Researcher: The target is a bacterial toxin, or possibly one domain of it: MSRYIFSKEAEKDLIAIYRYGYLNYGENQAERYQQALKRKCQFLSDNPYLYRERTEFNPPMRFHPHQKHLIIYLAKSDHILIVRILHELMDVEQNLDA

The starting design is an 81-residue minibinder: MELREIKRLAKRLRAAKTLAARRKYVERLIAALIEFGDKSRSEKERELAEHMRGGPKEDFDDQINAALVFANYLLKKYGLQ

Structure prediction before any mutation:
């Protein structure tokens, strides 16, 4: 089974997403959303090349929308690195340079 | 026969030069991939078909890439190139 790893920034993103969900929709919904997100990360790790590289970024990155968020990742030889998990309305270029 | 149709549609999609042709063949290829995957005994192939079925398609070039990657996976796995 292929692996995925969160960057430090993506870990902060995941915590913020969970906290927002907890405060607005309650613990059960926040937990369901987080588990769905992790299942999608596993799917992407099993299919790392399904989405194209976006060459306007350096290094080029792959993007996958999942519900309200955009999963941004790099394909490595034996895993994927989840670089960020941004809300679908965010400016990706602004947020990736942070 | 289904895999031969997938192969044919993938070839036409790669050769398509106009937006209209690319849209036509990606839609047909996705439909064929879903039909194949829905009948498959492979959990991975069923999951890929469900993925192709779900959600809005926000990026046209990603739709094409995903359809071609799935098609190539099937053709390689089942010996059709």
């Amino acid at each position: 089974m292929s692996r995925y790893i969160f960057s430090k920034e993506a870990e902060k993103d995941l915590i913020a997403i969970y906290r927002y969900g907890y405060l607005n929709y309650g613990e059960n919904q926040a937990e369901r959303y987080q588990q769905a997100l992790k299942r999608k990360c596993q799917f992407l790790s099993d299919n790392p090349y399904l989405y194209r590289e976006r060459t306007e970024f350096n290094p080029p990155m792959r993007f996958h929308p999942h519900q309200k968020h955009l999963i941004i990742y790099l394909a490595k030889s034996d895993h994927i690195l989840i670089v960020r998990i941004l809300h679908e309305l965010m400016d990706v270029e602004q947020n990736l340079d942070a | 026969m289904e895999l031969r149709e997938i192969k044919r549609l993938a070839k036409r999609l790669r050769a398509a030069k106009t937006l209209a042709a690319r849209r036509k063949y990606v839609e047909r290829l996705i439909a064929a991939l879903i039909e194949f995957g829905d009948k498959s005994r492979s959990e991975k192939e069923r999951e890929l078909a469900e993925h192709m079925r779900g959600g809005p398609k926000e990026d046209f070039d990603d739709q094409i890439n995903a359809a071609l990657v799935f098609a190539n996976y099937l053709l390689k796995k089942y010996g059709l190139q």

Where do they meet?

Modeller: The binder's third helix lies against the target's Phe43 and Leu50. Its fourth helix follows the target loop from Tyr49 to Arg52, and the connecting loop reaches the target's Arg54 and Pro65. All structures and effects on binding here are computed estimates, not measurements.

Researcher: Can I order p.Glu47Ala without worrying about losing binding?

Modeller: No, binding is predicted to drop. The binder's Glu47, in helix 3, rests against the target's Phe43, and the mutant has no reliable placement. Alanine is probably too short to cover that ring.

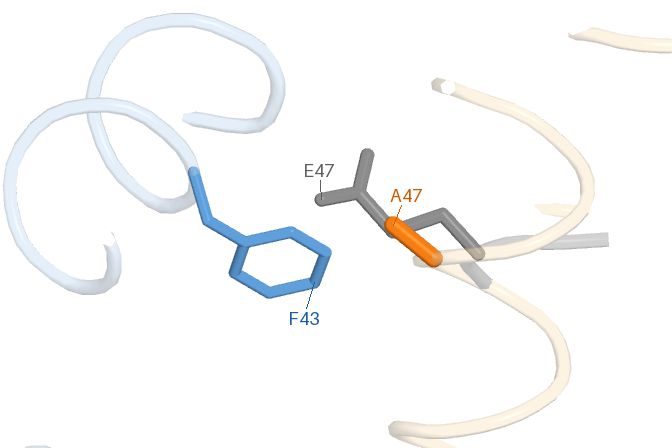
The change p.Glu47Ala beside target Phe43, with the old side chain gray, the new one orange and the target blue. Each close-up shows one of several predicted models, with close polar atoms joined by dashes; the text goes by what most predictions agree on, which may be fewer bonds.

Researcher: Suppose p.Glu2Gly were present. Would this be a poorer binder?

Modeller: No, it is predicted to be about as good. Neither residue makes steady target contact from this spot in helix 1. The starting design remains the running best.

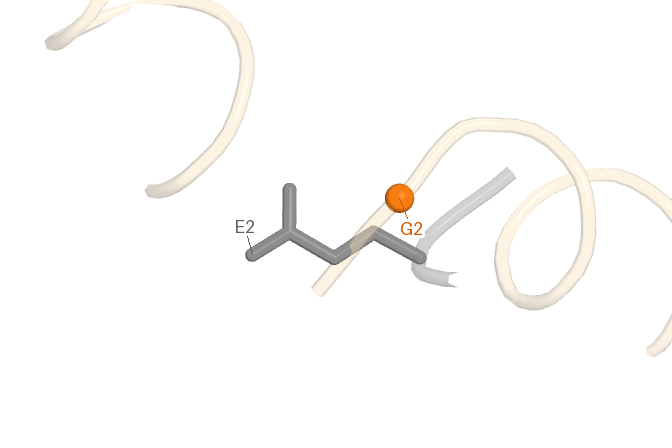
The change p.Glu2Gly, with no target residue close enough to draw.

Researcher: Describe the effect of p.Lys44Gln with p.Asp59Tyr.

Modeller: Predicted affinity falls. Lys44, in binder helix 3, only grazes the target's Asp46 and Asn47, while the binder's loop residue Asp59 forms salt bridges with target Arg52 and Arg54. Losing that charge may hurt, but the mutant's pose is uncertain and neither change is isolated.

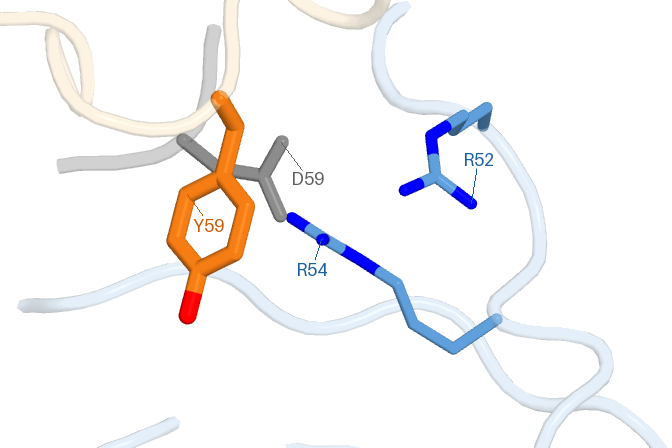
The change p.Asp59Tyr near target Arg52 and Arg54.

Researcher: Would p.Lys44Thr with p.Asp62Gln be a step backward?

Modeller: Yes, modelled binding worsens, leaving no dependable pose. Asp62, in binder helix 4, touches the target's Tyr51 and engages Arg52 through both a salt bridge and a hydrogen bond to its backbone. Neutral glutamine cannot keep the bridge, though replacing Lys44 may also matter.

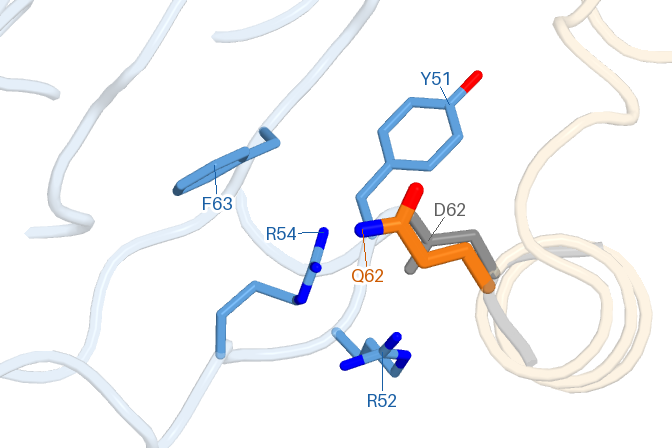
The change p.Asp62Gln overlaid on the earlier pose, with target Tyr51, Arg52 and Arg54.

Researcher: Can I safely order p.His51Asn with p.Ala66Leu?

Modeller: No, binding is expected to weaken. His51, in binder helix 3, hydrogen-bonds to the target's Lys40 and Tyr51 and lies against Phe43. Ala66, in binder helix 4, sits against target Leu50. Asparagine may be too small or leucine too large, but there is no trustworthy pose to tell.

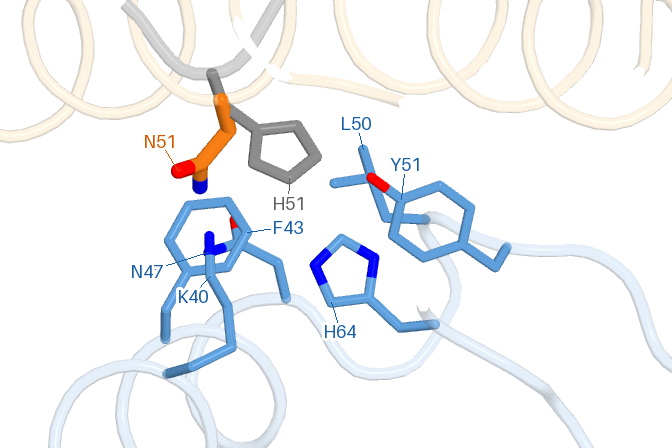
The change p.His51Asn overlaid on the earlier pose, with target Lys40, Phe43 and Tyr51.

Researcher: Suppose p.Glu47Asp and p.Asp62Ser were present. Would binding suffer?

Modeller: Yes, the prediction is a poorer binder, with its position unresolved. Aspartate has less reach toward the target's Phe43, and serine has no charge to pair with Arg52. Either could be responsible.

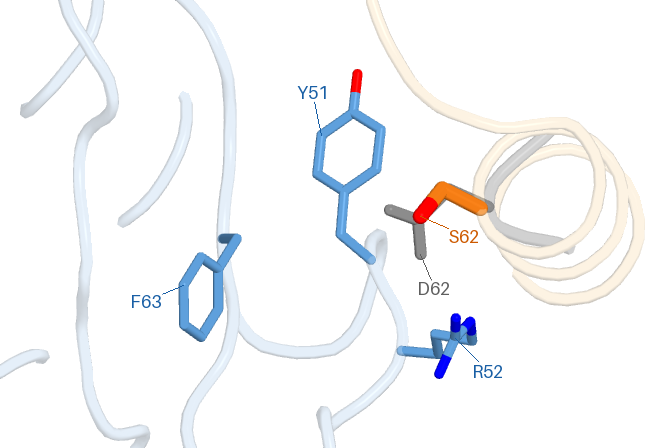
The change p.Asp62Ser near target Tyr51, Arg52 and Phe63.

Researcher: What does p.Ala66Gly do to affinity?

Modeller: Predicted affinity rises sharply, making this the running best. Glycine gives up alanine's packing against target Leu50 but keeps their backbone-to-backbone hydrogen bond. The binder's Val69 gains contact with target Tyr49, while its Asp59 loses the bridge to Arg54. Removing the methyl group may let helix 4 settle more snugly against the target loop.

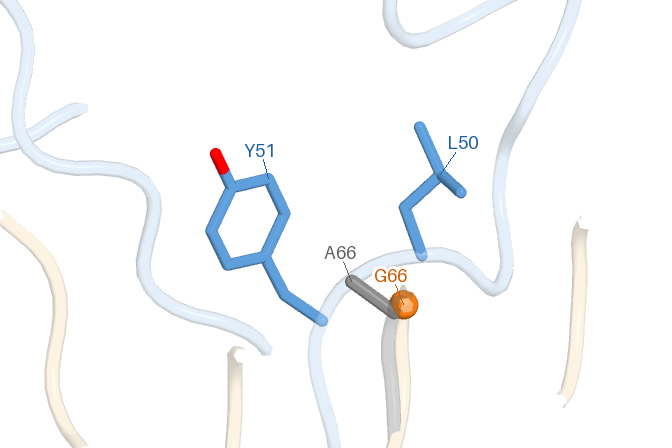
The change p.Ala66Gly beside target Leu50 and Tyr51.

Researcher: Would adding p.Glu58Asp and p.Phe60Leu be a step backward?

Modeller: No, a predicted step forward, and both carry over. In the running best, loop residue Glu58 touches and hydrogen-bonds to target Tyr51, and aspartate does likewise. Position 60, in binder helix 4, has no steady target contact either way. The binder's Lys57 now meets the target's Pro65, hydrogen-bonds to the Gln67 backbone and pairs with Glu88. The loop may have shifted, through either change.

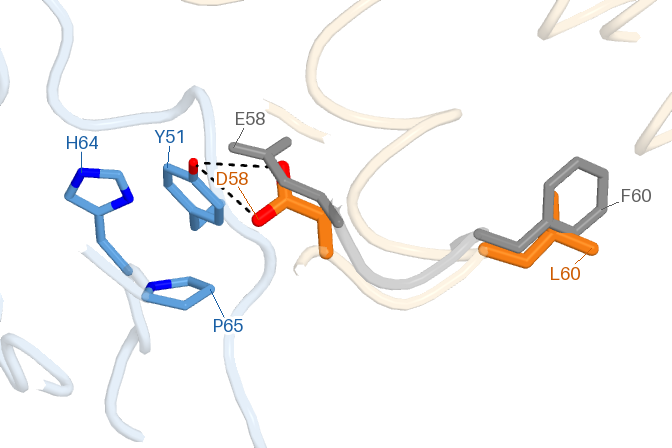
The changes p.Glu58Asp and p.Phe60Leu, with target Tyr51, His64 and Pro65.

Researcher: Can I order p.Gly66Leu without losing binding?

Modeller: No, predicted binding drops steeply, and no convincing pose emerges. The binder's backbone here is within hydrogen-bonding distance of target Leu50, which probably leaves no room for a bulky side chain.

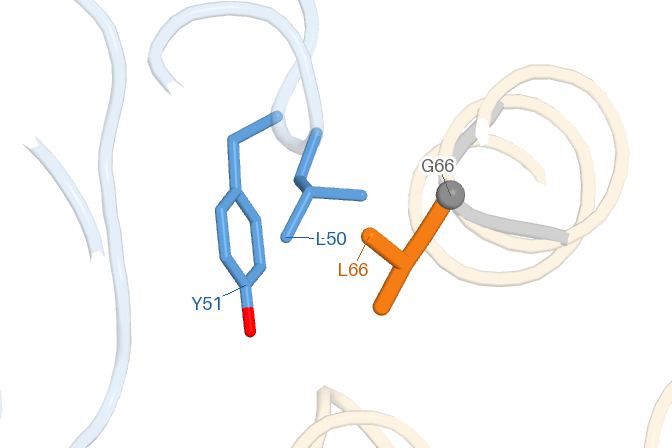
The change p.Gly66Leu overlaid on the earlier pose, with target Leu50 and Tyr51.

Researcher: Suppose p.Lys57Arg and p.Asp58Arg were present. Would the binder be poorer?

Modeller: Yes, far poorer in the prediction. Arg57 keeps lysine's charge yet loses its contacts with target Pro65, Gln67 and Glu88. Arg58 lets go of target Tyr51 and merely brushes Pro65 and Leu70. The binder's Asp62 also stops packing against Arg52. Adjacent arginines may be too bulky or too positive for this loop.

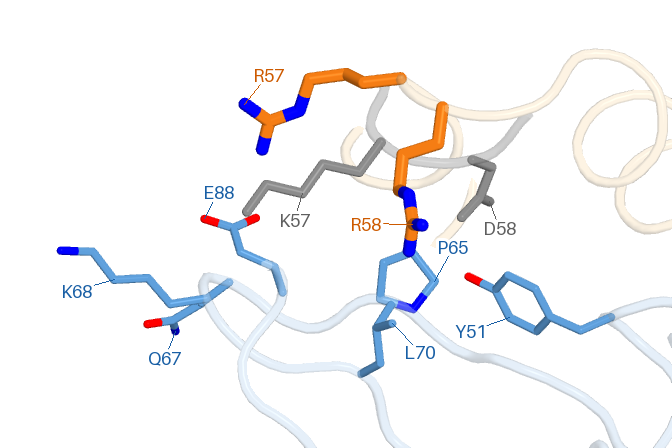
The changes p.Lys57Arg and p.Asp58Arg, with target Tyr51, Pro65, Gln67, Leu70 and Glu88.

Researcher: Describe the effect of p.Asp58Pro.

Modeller: Predicted affinity holds steady. Proline loses the hydrogen bond to target Tyr51 but nestles against that ring and Pro65. The binder's Lys57 loses its contacts, perhaps offset by its Pro56 meeting target Pro65 and His66, and its His51 hydrogen-bonding to Lys40. The running best keeps Asp58.

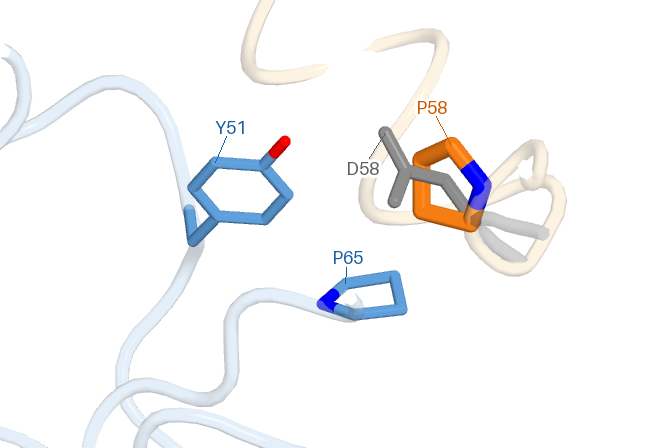
The change p.Asp58Pro beside target Tyr51 and Pro65.

Researcher: Would p.Asp58Trp with p.Asp61Val set the binder back?

Modeller: Yes, computed binding worsens greatly. Tryptophan may crowd the spot where Asp58 bonds to target Tyr51, while valine removes a helix 4 acid lying against target Arg52. Without a reliable pose, both explanations are tentative.

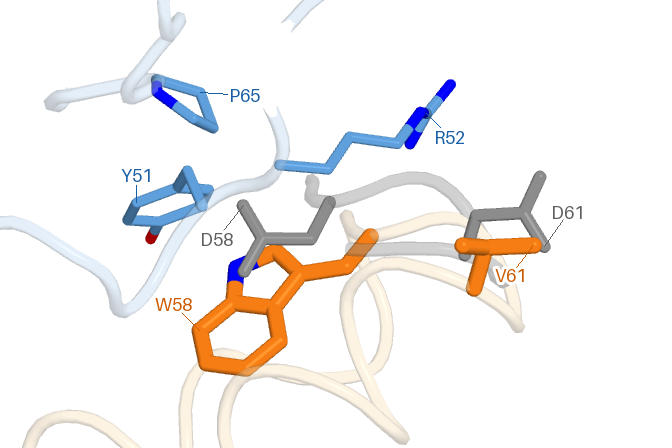
The changes p.Asp58Trp and p.Asp61Val, with target Tyr51, Arg52 and Pro65.

Researcher: Is p.His51Met safe to order?

Modeller: No, expected binding falls heavily, and the mutant cannot be placed with confidence. Histidine lies against the target's Phe43 and Tyr51 and hydrogen-bonds to the latter. Flexible methionine offers neither a flat ring nor a comparable hydrogen bond, which suggests that hydrophobic bulk is not enough.

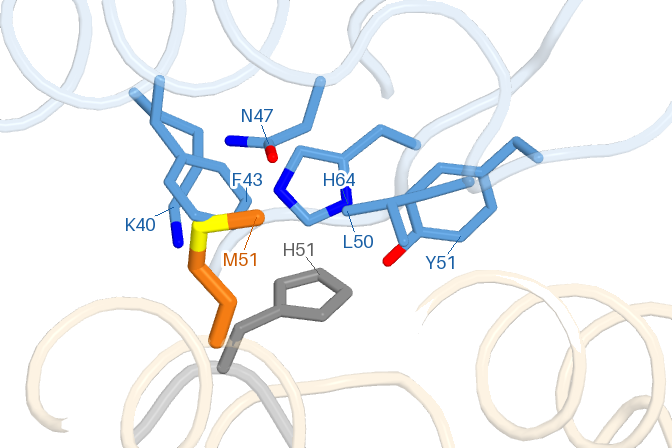
The change p.His51Met overlaid on the earlier pose, with target Phe43, Leu50 and Tyr51.

Researcher: Suppose p.Leu48Tyr and p.His51Val were present. Would binding weaken?

Modeller: Yes, severely in the prediction, with no clear pose. Leu48, in binder helix 3, fits against the target's Phe43 and Leu50, where tyrosine may be too large. Losing the histidine could also explain the result by itself.

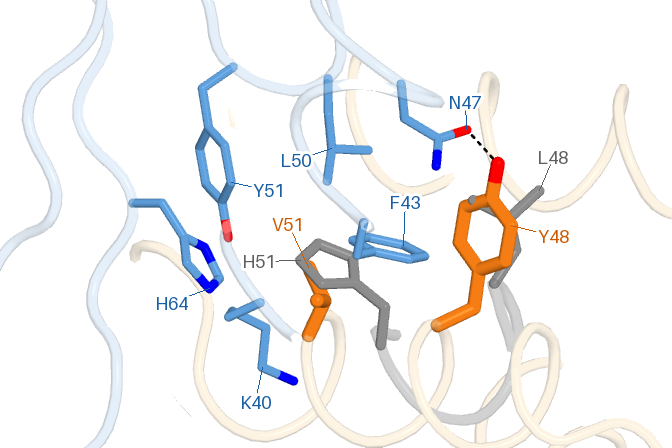
The changes p.Leu48Tyr and p.His51Val, with target Phe43, Asn47, Leu50 and Tyr51.

Researcher: How does affinity respond to p.Gly55Asn with p.Lys57Gln?

Modeller: Predicted affinity rises, and both join the running best. In the binder's loop, Asn55 lightly touches target Tyr51, His64 and Pro65, where glycine had no steady contact. Gln57 keeps the contacts with target Pro65 and the Gln67 backbone, without the Glu88 salt bridge. The binder's Leu48 also reaches target Asn47. That bridge seems dispensable, but these modest gains don't clearly explain the improvement or single out either change.

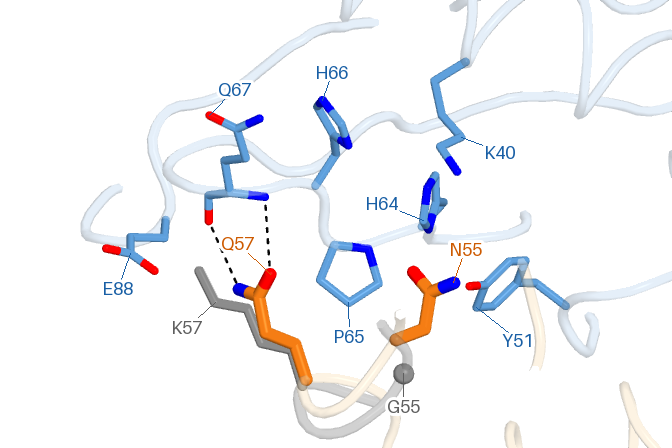
The changes p.Gly55Asn and p.Lys57Gln, with target Tyr51, His64, Pro65, Gln67 and Glu88.

Researcher: Would p.Lys44Met be a step backward?

Modeller: Yes, a large predicted one, and the pose becomes uncertain. Lys44 only skims the target's Asp46 and Asn47, so its contacts don't account for the loss. Attraction to the negative Asp46 might contribute.

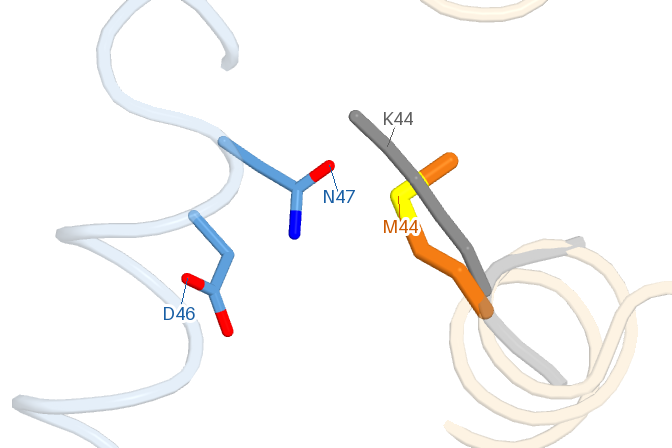
The change p.Lys44Met overlaid on the earlier pose, with target Asp46 and Asn47.

Researcher: Which design comes out best overall?

Modeller: The one carrying p.Gly55Asn, p.Lys57Gln, p.Glu58Asp, p.Phe60Leu and p.Ala66Gly. It has a confidently modelled interface and is predicted to bind far better than the start: MELREIKRLAKRLRAAKTLAARRKYVERLIAALIEFGDKSRSEKERELAEHMRGNPQDDLDDQINGALVFANYLLKKYGLQ

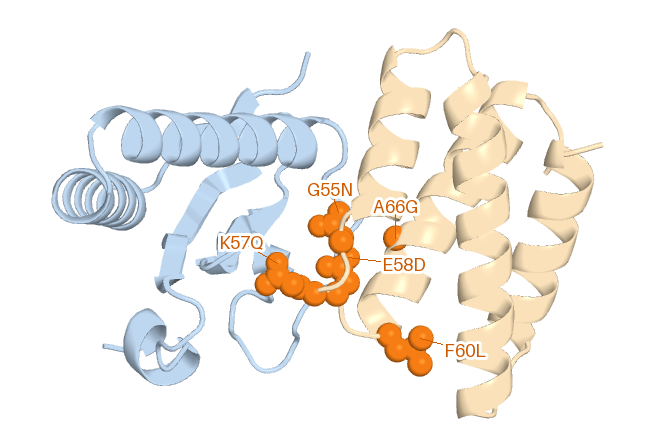
The final complex, with the target pale blue, the binder pale orange and side chains that differ from the start as orange spheres.

Researcher: What does this target want from a binder?

Modeller: The predictions favor covering the target's Phe43 and Leu50 with binder Glu47, Leu48 and His51, whose polar ring also hydrogen-bonds to target Tyr51. On helix 4, they favor tiny Gly66, with Asn65 bonding to the target backbone and hydrophobic Val69 against target Tyr49 and Leu50. The binder's acidic Asp59, Asp61 and Asp62 complement the patch formed by target Arg52 and Arg54. In the binder's loop, compact aspartate or proline suits position 58, and glutamine or lysine at 57 can reach the target's Gln67 backbone.

They argue against leucine at binder position 66 and against replacing His51 or Lys44, and they disfavor trimming Glu47 to alanine. On the less certain evidence of paired changes, they also suggest avoiding bulky residues at 58 and keeping the acids that face the target's arginines.